Recognition of a DUF4248 protein by an antibody Fv

The target was a DUF4248 domain-containing protein from Flavobacteriaceae, possibly a single domain of it. The site lay mostly on helices, where lysines and arginines mingled with aromatic, aliphatic and amide side chains.

Target sequence: MKTKETRICIYPKDVMRITGKSYRQSLRMLHQIKKVYDKSAHQPISVTDFCSYTRLTQEEVIKFLD

Starting Fv: VH: QVQLVQSGAEVKKPGSSVKVSCKASGGTFTNIFISWVRQAPGQGLEYLGEVFIKLGETNYNKKFKGRVTITADKSTSTAYMELSSLRSEDTAVYYCARIDETDDDDYEKYYYWGQGTMVTVSS VL: DVVMTQSPLSLPVTLGQPASISCRSSQSLLYNNGYTYLNWFQQRPGQSPRRLIYKVSNRDSGVPDRFSGSGSGTDFTLKISRVEAEDVGVYYCMQNVSDDDTFGQGTKLEIK

Co-folded model of the target and the binder:
């Protein structure tokens, strides 16, 4: 079975599509996730981090990353 | 340096529309917002909405109930604000203002304003 | 909508004396990321507005250190330690904690 390639990182546009937040509020959320998980400014936010923070399932989230 | 240059003054009749442009020039223009704010003569400031130029994503102040349309041309770094169904109380100076976005908490750090565009609505 | 209320609306001040402007919001401006989204603007006569202070107390580039901001929650203050002639104008507080930005009514600072 061939595994579909899926992004593993979450960017502000993804947050907008998943949550319906504005771009401004999406940036604020991602910054908070970096702060909560002690990530540096240059580190991307993983699907795992995003799901842990939002309590959304990976299945719910990954369909917006295609 | 960074400049926001707006289109010239307009005189309009009630019921018509006006479209004001705001060209951003100078500096690096990835990931900026252009906000629109108006000021009626002798009055305070009122937020109309904003656009993220790169993606065209918008936010509108609910008080205008769809009378405001904000667009962007990312190839020219120009934002436009159109106000329809003009009324005499829409007479104001219309400002554009720039908000720089960053990945860090400094995205509110710079705030540049255009020179303003006087829109007069009279019969 | 978050209502922003300034006090006083007119502020005559003697040159070289301190000035203080109060701003109250109808709800907390503290966001769940730990930041408070309260800003101060100056509008000199005949000019466009200029941001002075963002996130309560951070001065924008080129803003003299005689300007300072403080406060938390719903109560905020802009202070000018020594008023100069160039400080004449109208001062606005503004919140952008929500997506519908709102301004205070303005405080007109003038030299008496």
């Amino acid at each position: 079975m061939k595994t579909k390639e899926t992004r593993i990182c979450i960017y502000p546009k993804d947050v907008m599509r998943i949550t319906g937040k504005s771009y401004r509020q999406s940036l604020r959320m991602l910054h908070q996730i970096k702060k909560v998980y002690d990530k540096s400014a240059h580190q991307p936010i993983s699907v795992t981090d995003f799901c842990s923070y939002t309590r959304l399932t990976q299945e719910e989230v990954i369909k917006f990353l295609d | 340096q960074v400049q926001l240059v707006q289109s010239g003054a307009e005189v309009k009749k009630p019921g018509s529309s006006v479209k004001v442009s705001c060209k951003a020039s100078g500096g690096t223009f990835t990931n900026i917002f252009i906000s629109w704010v108006r000021q009626a003569p002798g009055q305070g400031l009122e937020y109309l909405g904003e656009v993220f130029i790169k993606l065209g994503e918008t936010n509108y102040n609910k008080k205008f109930k769809g009378r405001v349309t904000i667009t962007a041309d990312k190839s020219t770094s120009t934002a436009y604000m159109e106000l329809s169904s003009l009324r005499s109380e829409d007479t104001a100076v219309y400002y554009c203002a720039r908000i720089d976005e960053t990945d860090d908490d400094d995205y509110e750090k710079y705030y540049y304003w255009g020179q303003g565009t006087m829109v007069t609505v009279s019969s | 909508d978050v209502v922003m209320t300034q006090s006083p609306l007119s502020l005559p001040v003697t040159l070289g004396q301190p000035a203080s402007i109060s701003c109250r919001s109808s709800q907390s401006l503290l966001y769940n990321n730990g930041y408070t989204y309260l800003n101060w603007f100056q509008q000199r006569p005949g000019q466009s507005p200029r941001r002075l202070i963002y996130k309560v107390s951070n001065r924008d580039s080129g803003v003299p250190d005689r300007f300072s901001g403080s406060g938390s929650g719903t109560d905020f203050t802009l202070k000018i330690s020594r008023v100069e002639a160039e400080d004449v104008g109208v001062y606005y507080c503004m919140q952008n904690v929500s997506d519908d930005d709102t301004f205070g009514q303005g405080t007109k600072l003038e030299i008496k």

Binder residues carry the prefix H: (heavy chain) or L: (light chain) and are numbered sequentially along each chain; target residues have no prefix. All structures and binding changes were computed from predicted interfaces, and none was measured.

In the starting model, H:Phe33, H:Phe52 and H:Leu55 gathered around Tyr23. H:Glu50 and L:Asp101 formed salt bridges with Arg24, while H:Tyr107, H:Glu108 and the light-chain loops engaged Arg28.

1. The double mutant H:F52K/L:Y31S was predicted to bind much more weakly than the starting Fv, which remained the parent sequence. H:Phe52 in CDR-H2 had rested against Tyr23, and L:Tyr31 in CDR-L1 had hydrogen-bonded to Gln25 while lying against Arg28. The mutant could not be placed reliably. Loss of aromatic surface was a plausible cause, but the replacements' effects could not be separated.

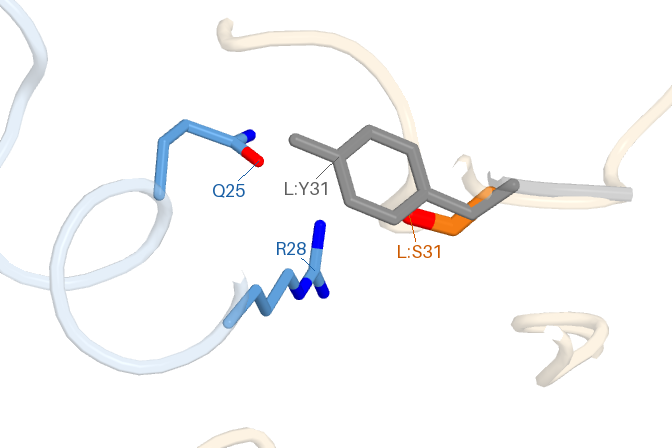
L:Y31S overlaid on the parent's pose, with the old side chain gray, the new one orange, and target Gln25 and Arg28 blue. These views use one predicted model apiece and draw its polar contacts as dashes; only those that persist from model to model count as bonds in the text.

2. L:N33D, in CDR-L1, was computed to be unfavorable. The asparagine had touched Gln32, and aspartate exchanged its neutral amide for a charged group of similar size. No dependable model of the complex emerged, so the reason remained unclear.

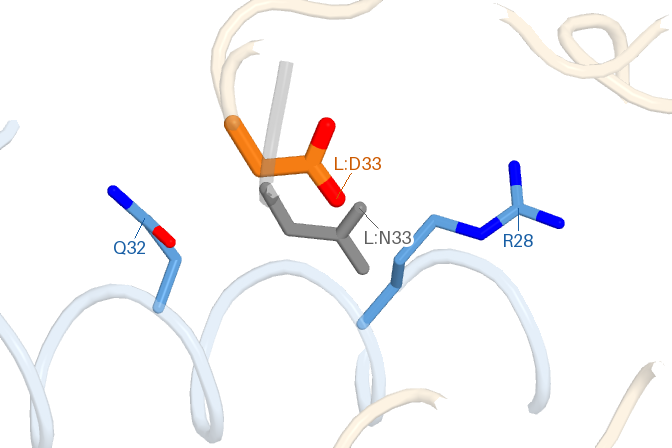
L:N33D with target Arg28 and Gln32.

3. H:D105F/L:N33D left predicted binding about the same and was not kept. In CDR-H3, H:Asp105 had met His31, whereas phenylalanine also reached Arg24, Leu27 and Arg28. L:Asp33 stayed against Gln32, and H:Tyr107 lost its hydrogen bond to Arg28. Since L:N33D alone was unfavorable, the ring's broader contact probably offset that cost.

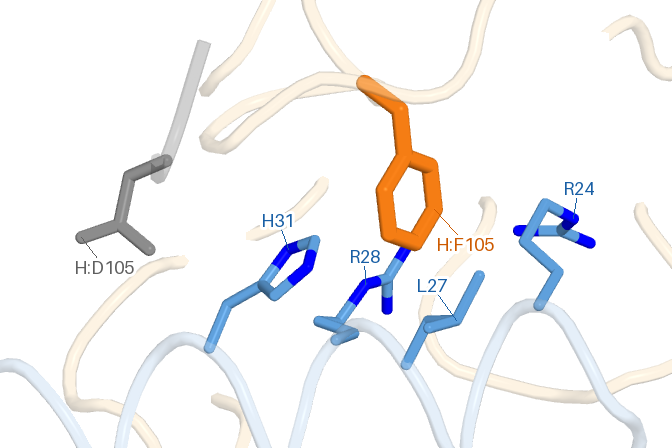
H:D105F with target Arg24, Leu27, Arg28 and His31, the parent overlaid on the mutant's pose.

4. H:E101L, in CDR-H3, was computed to be roughly neutral. Glutamate had lain against Leu27, which the leucine only grazed, and H:Tyr107 lost its hold on Arg28. Making the side chain nonpolar did not in itself give a closer fit to a nonpolar neighbor.

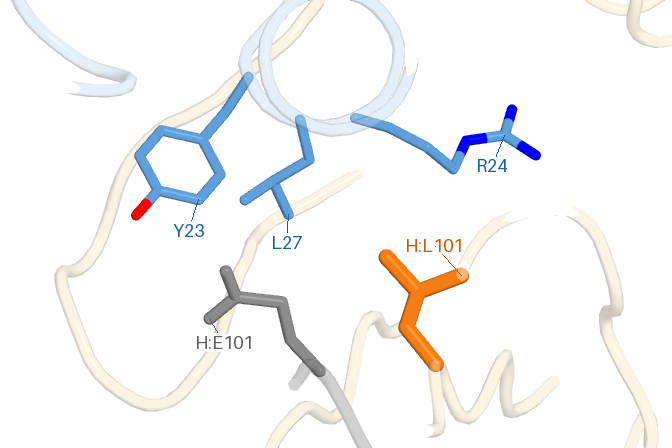
H:E101L with target Tyr23, Arg24 and Leu27.

5. Predicted binding was also essentially unchanged by H:Y107F in CDR-H3. Tyrosine had leaned on Arg28 and hydrogen-bonded to it; phenylalanine, lacking the hydroxyl, merely brushed Arg24 and Arg28. The hydrogen bond apparently contributed little, as often happens when water can serve as an alternative partner.

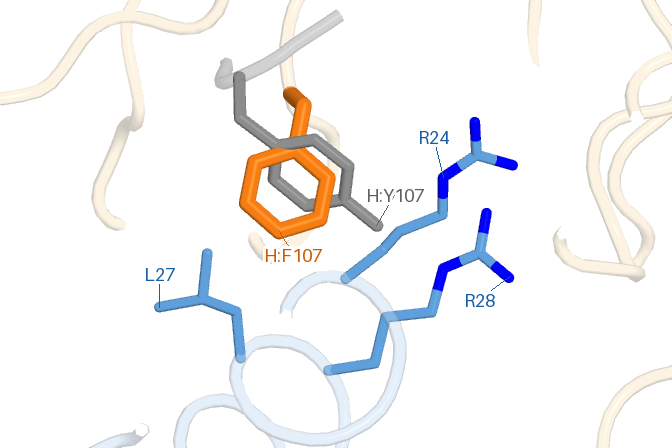
H:Y107F with target Arg24, Leu27 and Arg28.

6. The H:I99V mutant was predicted to bind about as tightly as the parent sequence, which again stood. This CDR-H3 isoleucine had scarcely reached Arg24, and the shorter valine made no persistent contact, suggesting a peripheral position. The H:Tyr107 hydrogen bond to Arg28 disappeared without evident cost.

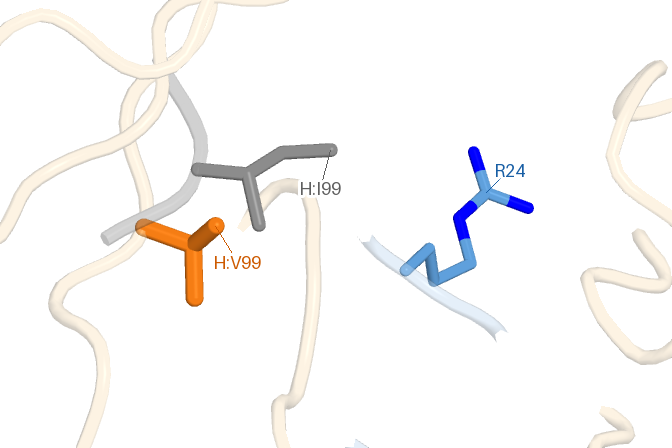
H:I99V with target Arg24.

7. H:F52H gave a better predicted binder and became the parent sequence. Histidine kept the contact with Tyr23, and H:Glu101 gained a hydrogen bond to that tyrosine, while H:Tyr107 disengaged from Arg28. A smaller, more polar ring may have preserved aromatic packing while leaving Tyr23 accessible to a polar partner.

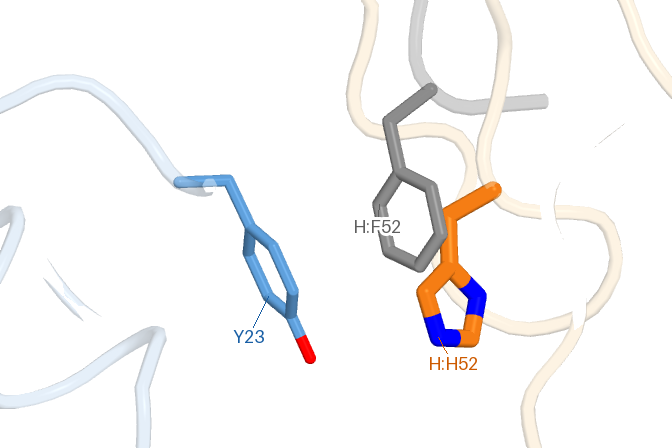
H:F52H with target Tyr23.

8. On this background, H:E101L/H:Y107F was predicted to bind more weakly. H:Leu101 kept glutamate's contact with Leu27 but lost its packing and hydrogen bond with Tyr23. The ring at H:107 shifted from Arg24 and Leu27 to Leu27, Arg28 and His31. H:Phe33 gained contacts, but H:Glu57 left Met16, and CDR-L3 lost backbone hydrogen bonds to Arg24 and Arg28. Each replacement had been neutral earlier, so either their combination or the presence of H:His52 probably mattered.

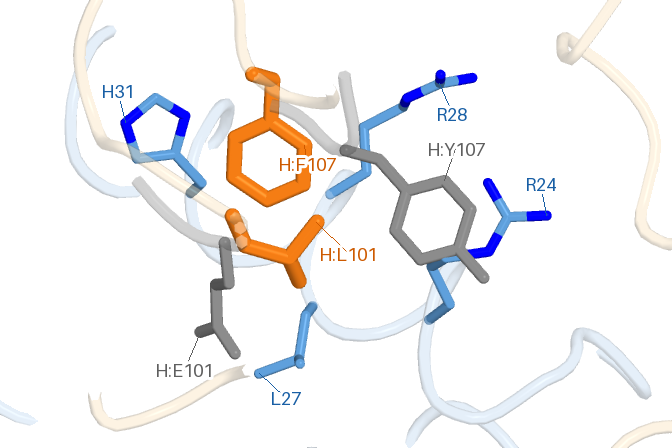
H:E101L/H:Y107F with target Arg24, Leu27, Arg28 and His31, the parent overlaid on the mutant's pose.

9. H:E101I was computed to be favorable and was carried forward. Isoleucine gave up glutamate's contacts with Tyr23 and Leu27 and settled against Arg24. H:Asn31 now reached Leu27, H:Phe33 reached Arg24 and H:Asn59 reached Ser22, although CDR-L3 lost the same backbone bonds as in mutant 8. Those bonds and the one to Tyr23 thus seemed dispensable. Because leucine had brought no gain in its own backgrounds, isoleucine's β-branched shape may have mattered more than hydrophobicity alone.

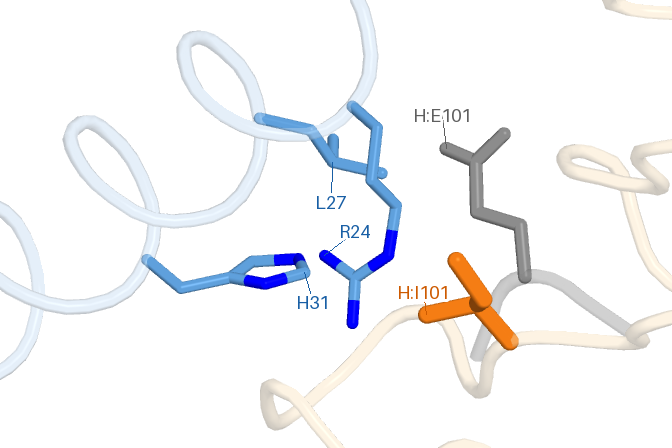
H:E101I with target Arg24, Leu27 and His31, the parent overlaid on the mutant's pose.

10. L:V97K, in CDR-L3, made a much poorer predicted binder. Valine had only skimmed Gln25 and Arg28 in the parent; the lysine residue formed backbone hydrogen bonds with both, while L:Asn96 lost its own to Gln25. These contacts did not explain so large a penalty, though a positive charge near Arg28 may have been repelled.

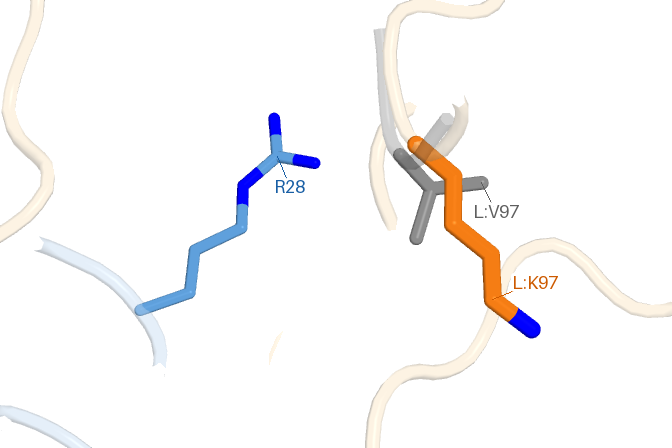
L:V97K with target Arg28, the parent overlaid on the mutant's pose.

11. H:I101W/H:D105R was computed to be strongly unfavorable. Tryptophan lay against Leu27 and Arg28 instead of isoleucine's partner, Arg24. H:Asp105 had by now formed a salt bridge with Lys35, which arginine exchanged for a glancing contact with His31. Charge reversal on a basic surface, excess bulk, or both could have been responsible.

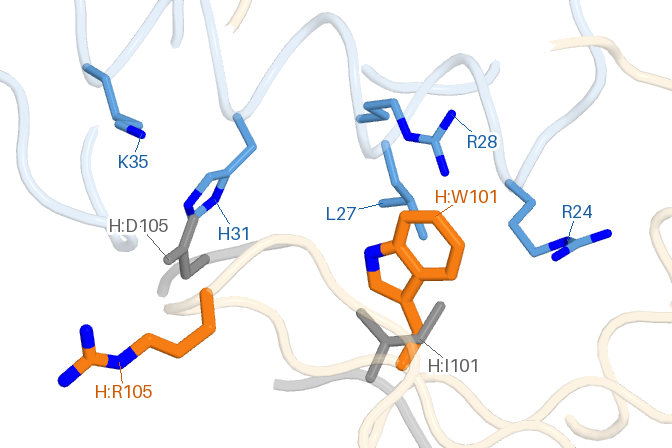
H:I101W/H:D105R with target Arg24, Leu27, Arg28, His31 and Lys35.

12. The H:D103L/L:Y35W mutant was predicted to bind far more weakly. In CDR-H3, leucine retained the backbone hydrogen bond to His31 and added contact with Ala41, but the H:Asp105 salt bridge to Lys35 was lost. In CDR-L1, tyrosine had lightly touched Lys35, whereas tryptophan found no steady partner. Reduced charge complementarity was a possible cause, though neither replacement was tested alone.

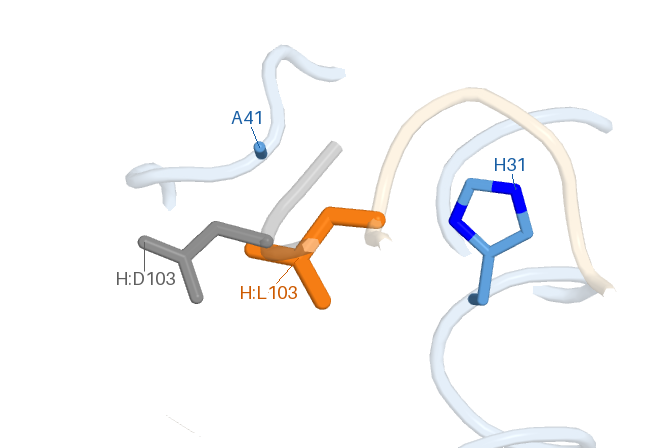
H:D103L with target His31 and Ala41.

13. H:L55E/L:Y31H was predicted to bind more tightly and became the parent sequence. In CDR-H2, glutamate kept leucine's contact with Tyr23 and engaged Lys13 through packing, a salt bridge and a backbone hydrogen bond. L:His31 lay against Arg28, as tyrosine had, and hydrogen-bonded to Gln25. CDR-H3 gained backbone bonds to His31 and Lys34, while L:Asn96 and L:Ser98 lost theirs to Gln25. The new ion pair offered a reasonable explanation, but the gain belonged to the replacements jointly.

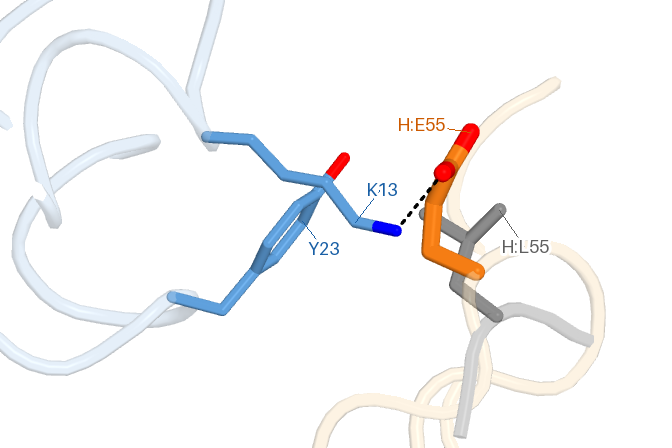
H:L55E with target Lys13 and Tyr23.

14. H:D104L, in CDR-H3, yielded a poorer predicted binder. Both side chains touched Ala41 in a target loop. H:Glu50 and L:Asp101 regained salt bridges to Arg24, but H:Asn31 left Leu27, H:Ile101 left Arg24, and H:Thr102 lost its backbone bond to His31. Aspartate may have supported the conformation of CDR-H3 or its attraction to the basic site.

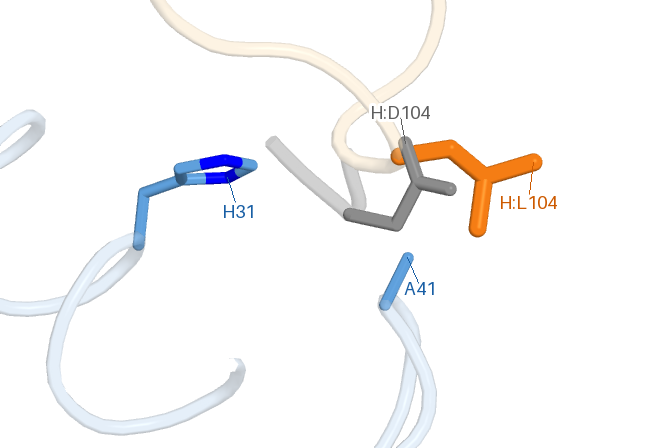
H:D104L with target His31 and Ala41.

15. H:E57F, in CDR-H2, was computed to be unfavorable. Like glutamate, phenylalanine lay against Lys13, Met16 and Tyr23, but it could not keep the salt bridge to Lys13. H:Glu55 also lost its backbone bond to that lysine, and H:Ile101 withdrew from Arg24 and Leu27. Renewed salt bridges to Arg24 from H:Glu50 and L:Asp101 apparently did not compensate.

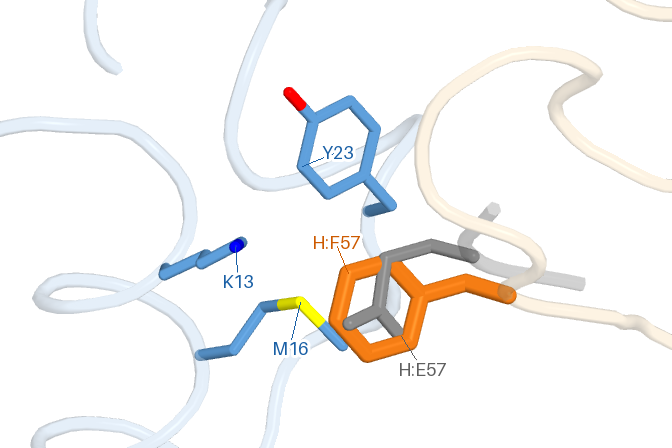
H:E57F with target Lys13, Met16 and Tyr23.

The best design was mutant 13, which carried H:F52H/H:L55E/H:E101I/L:Y31H and was predicted to bind much more tightly than the starting Fv.

Final Fv: VH: QVQLVQSGAEVKKPGSSVKVSCKASGGTFTNIFISWVRQAPGQGLEYLGEVHIKEGETNYNKKFKGRVTITADKSTSTAYMELSSLRSEDTAVYYCARIDITDDDDYEKYYYWGQGTMVTVSS VL: DVVMTQSPLSLPVTLGQPASISCRSSQSLLHNNGYTYLNWFQQRPGQSPRRLIYKVSNRDSGVPDRFSGSGSGTDFTLKISRVEAEDVGVYYCMQNVSDDDTFGQGTKLEIK

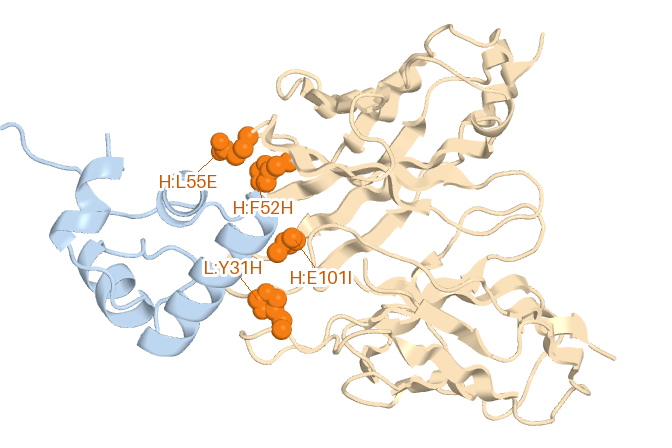
The final complex, with the target pale blue, the binder pale orange and side chains differing from the start as orange spheres.

The predictions favored a compact core around Tyr23, Arg24 and Leu27, built from an aromatic ring at H:33, histidine at H:52 and isoleucine at H:101. Around it they favored acidic side chains facing the target's positive charges: H:Glu55 and H:Glu57 at Lys13, H:Asp105 at Lys35, H:Asp106 at Arg24 and Arg28, and H:Glu108 at Arg24, although the last two were never varied. On the light chain, L:His31 and L:Tyr37 supplied rings against Arg28, L:Asn33 a neutral amide beside Gln32, and CDR-L3 hydrogen bonds to Ser22, Gln25 and Arg28.

The predictions disfavored lysine at L:97, aspartate alone at L:33, and hydrophobic substitutes for the acids at H:57 and H:104, though phenylalanine was tolerated at H:105 in an early background. Every mutant that introduced lysine, arginine or tryptophan was a much poorer predicted binder, albeit mostly with a second replacement present. Overall, the models preferred moderately sized side chains in the core and negative charge placed where a basic partner could receive it.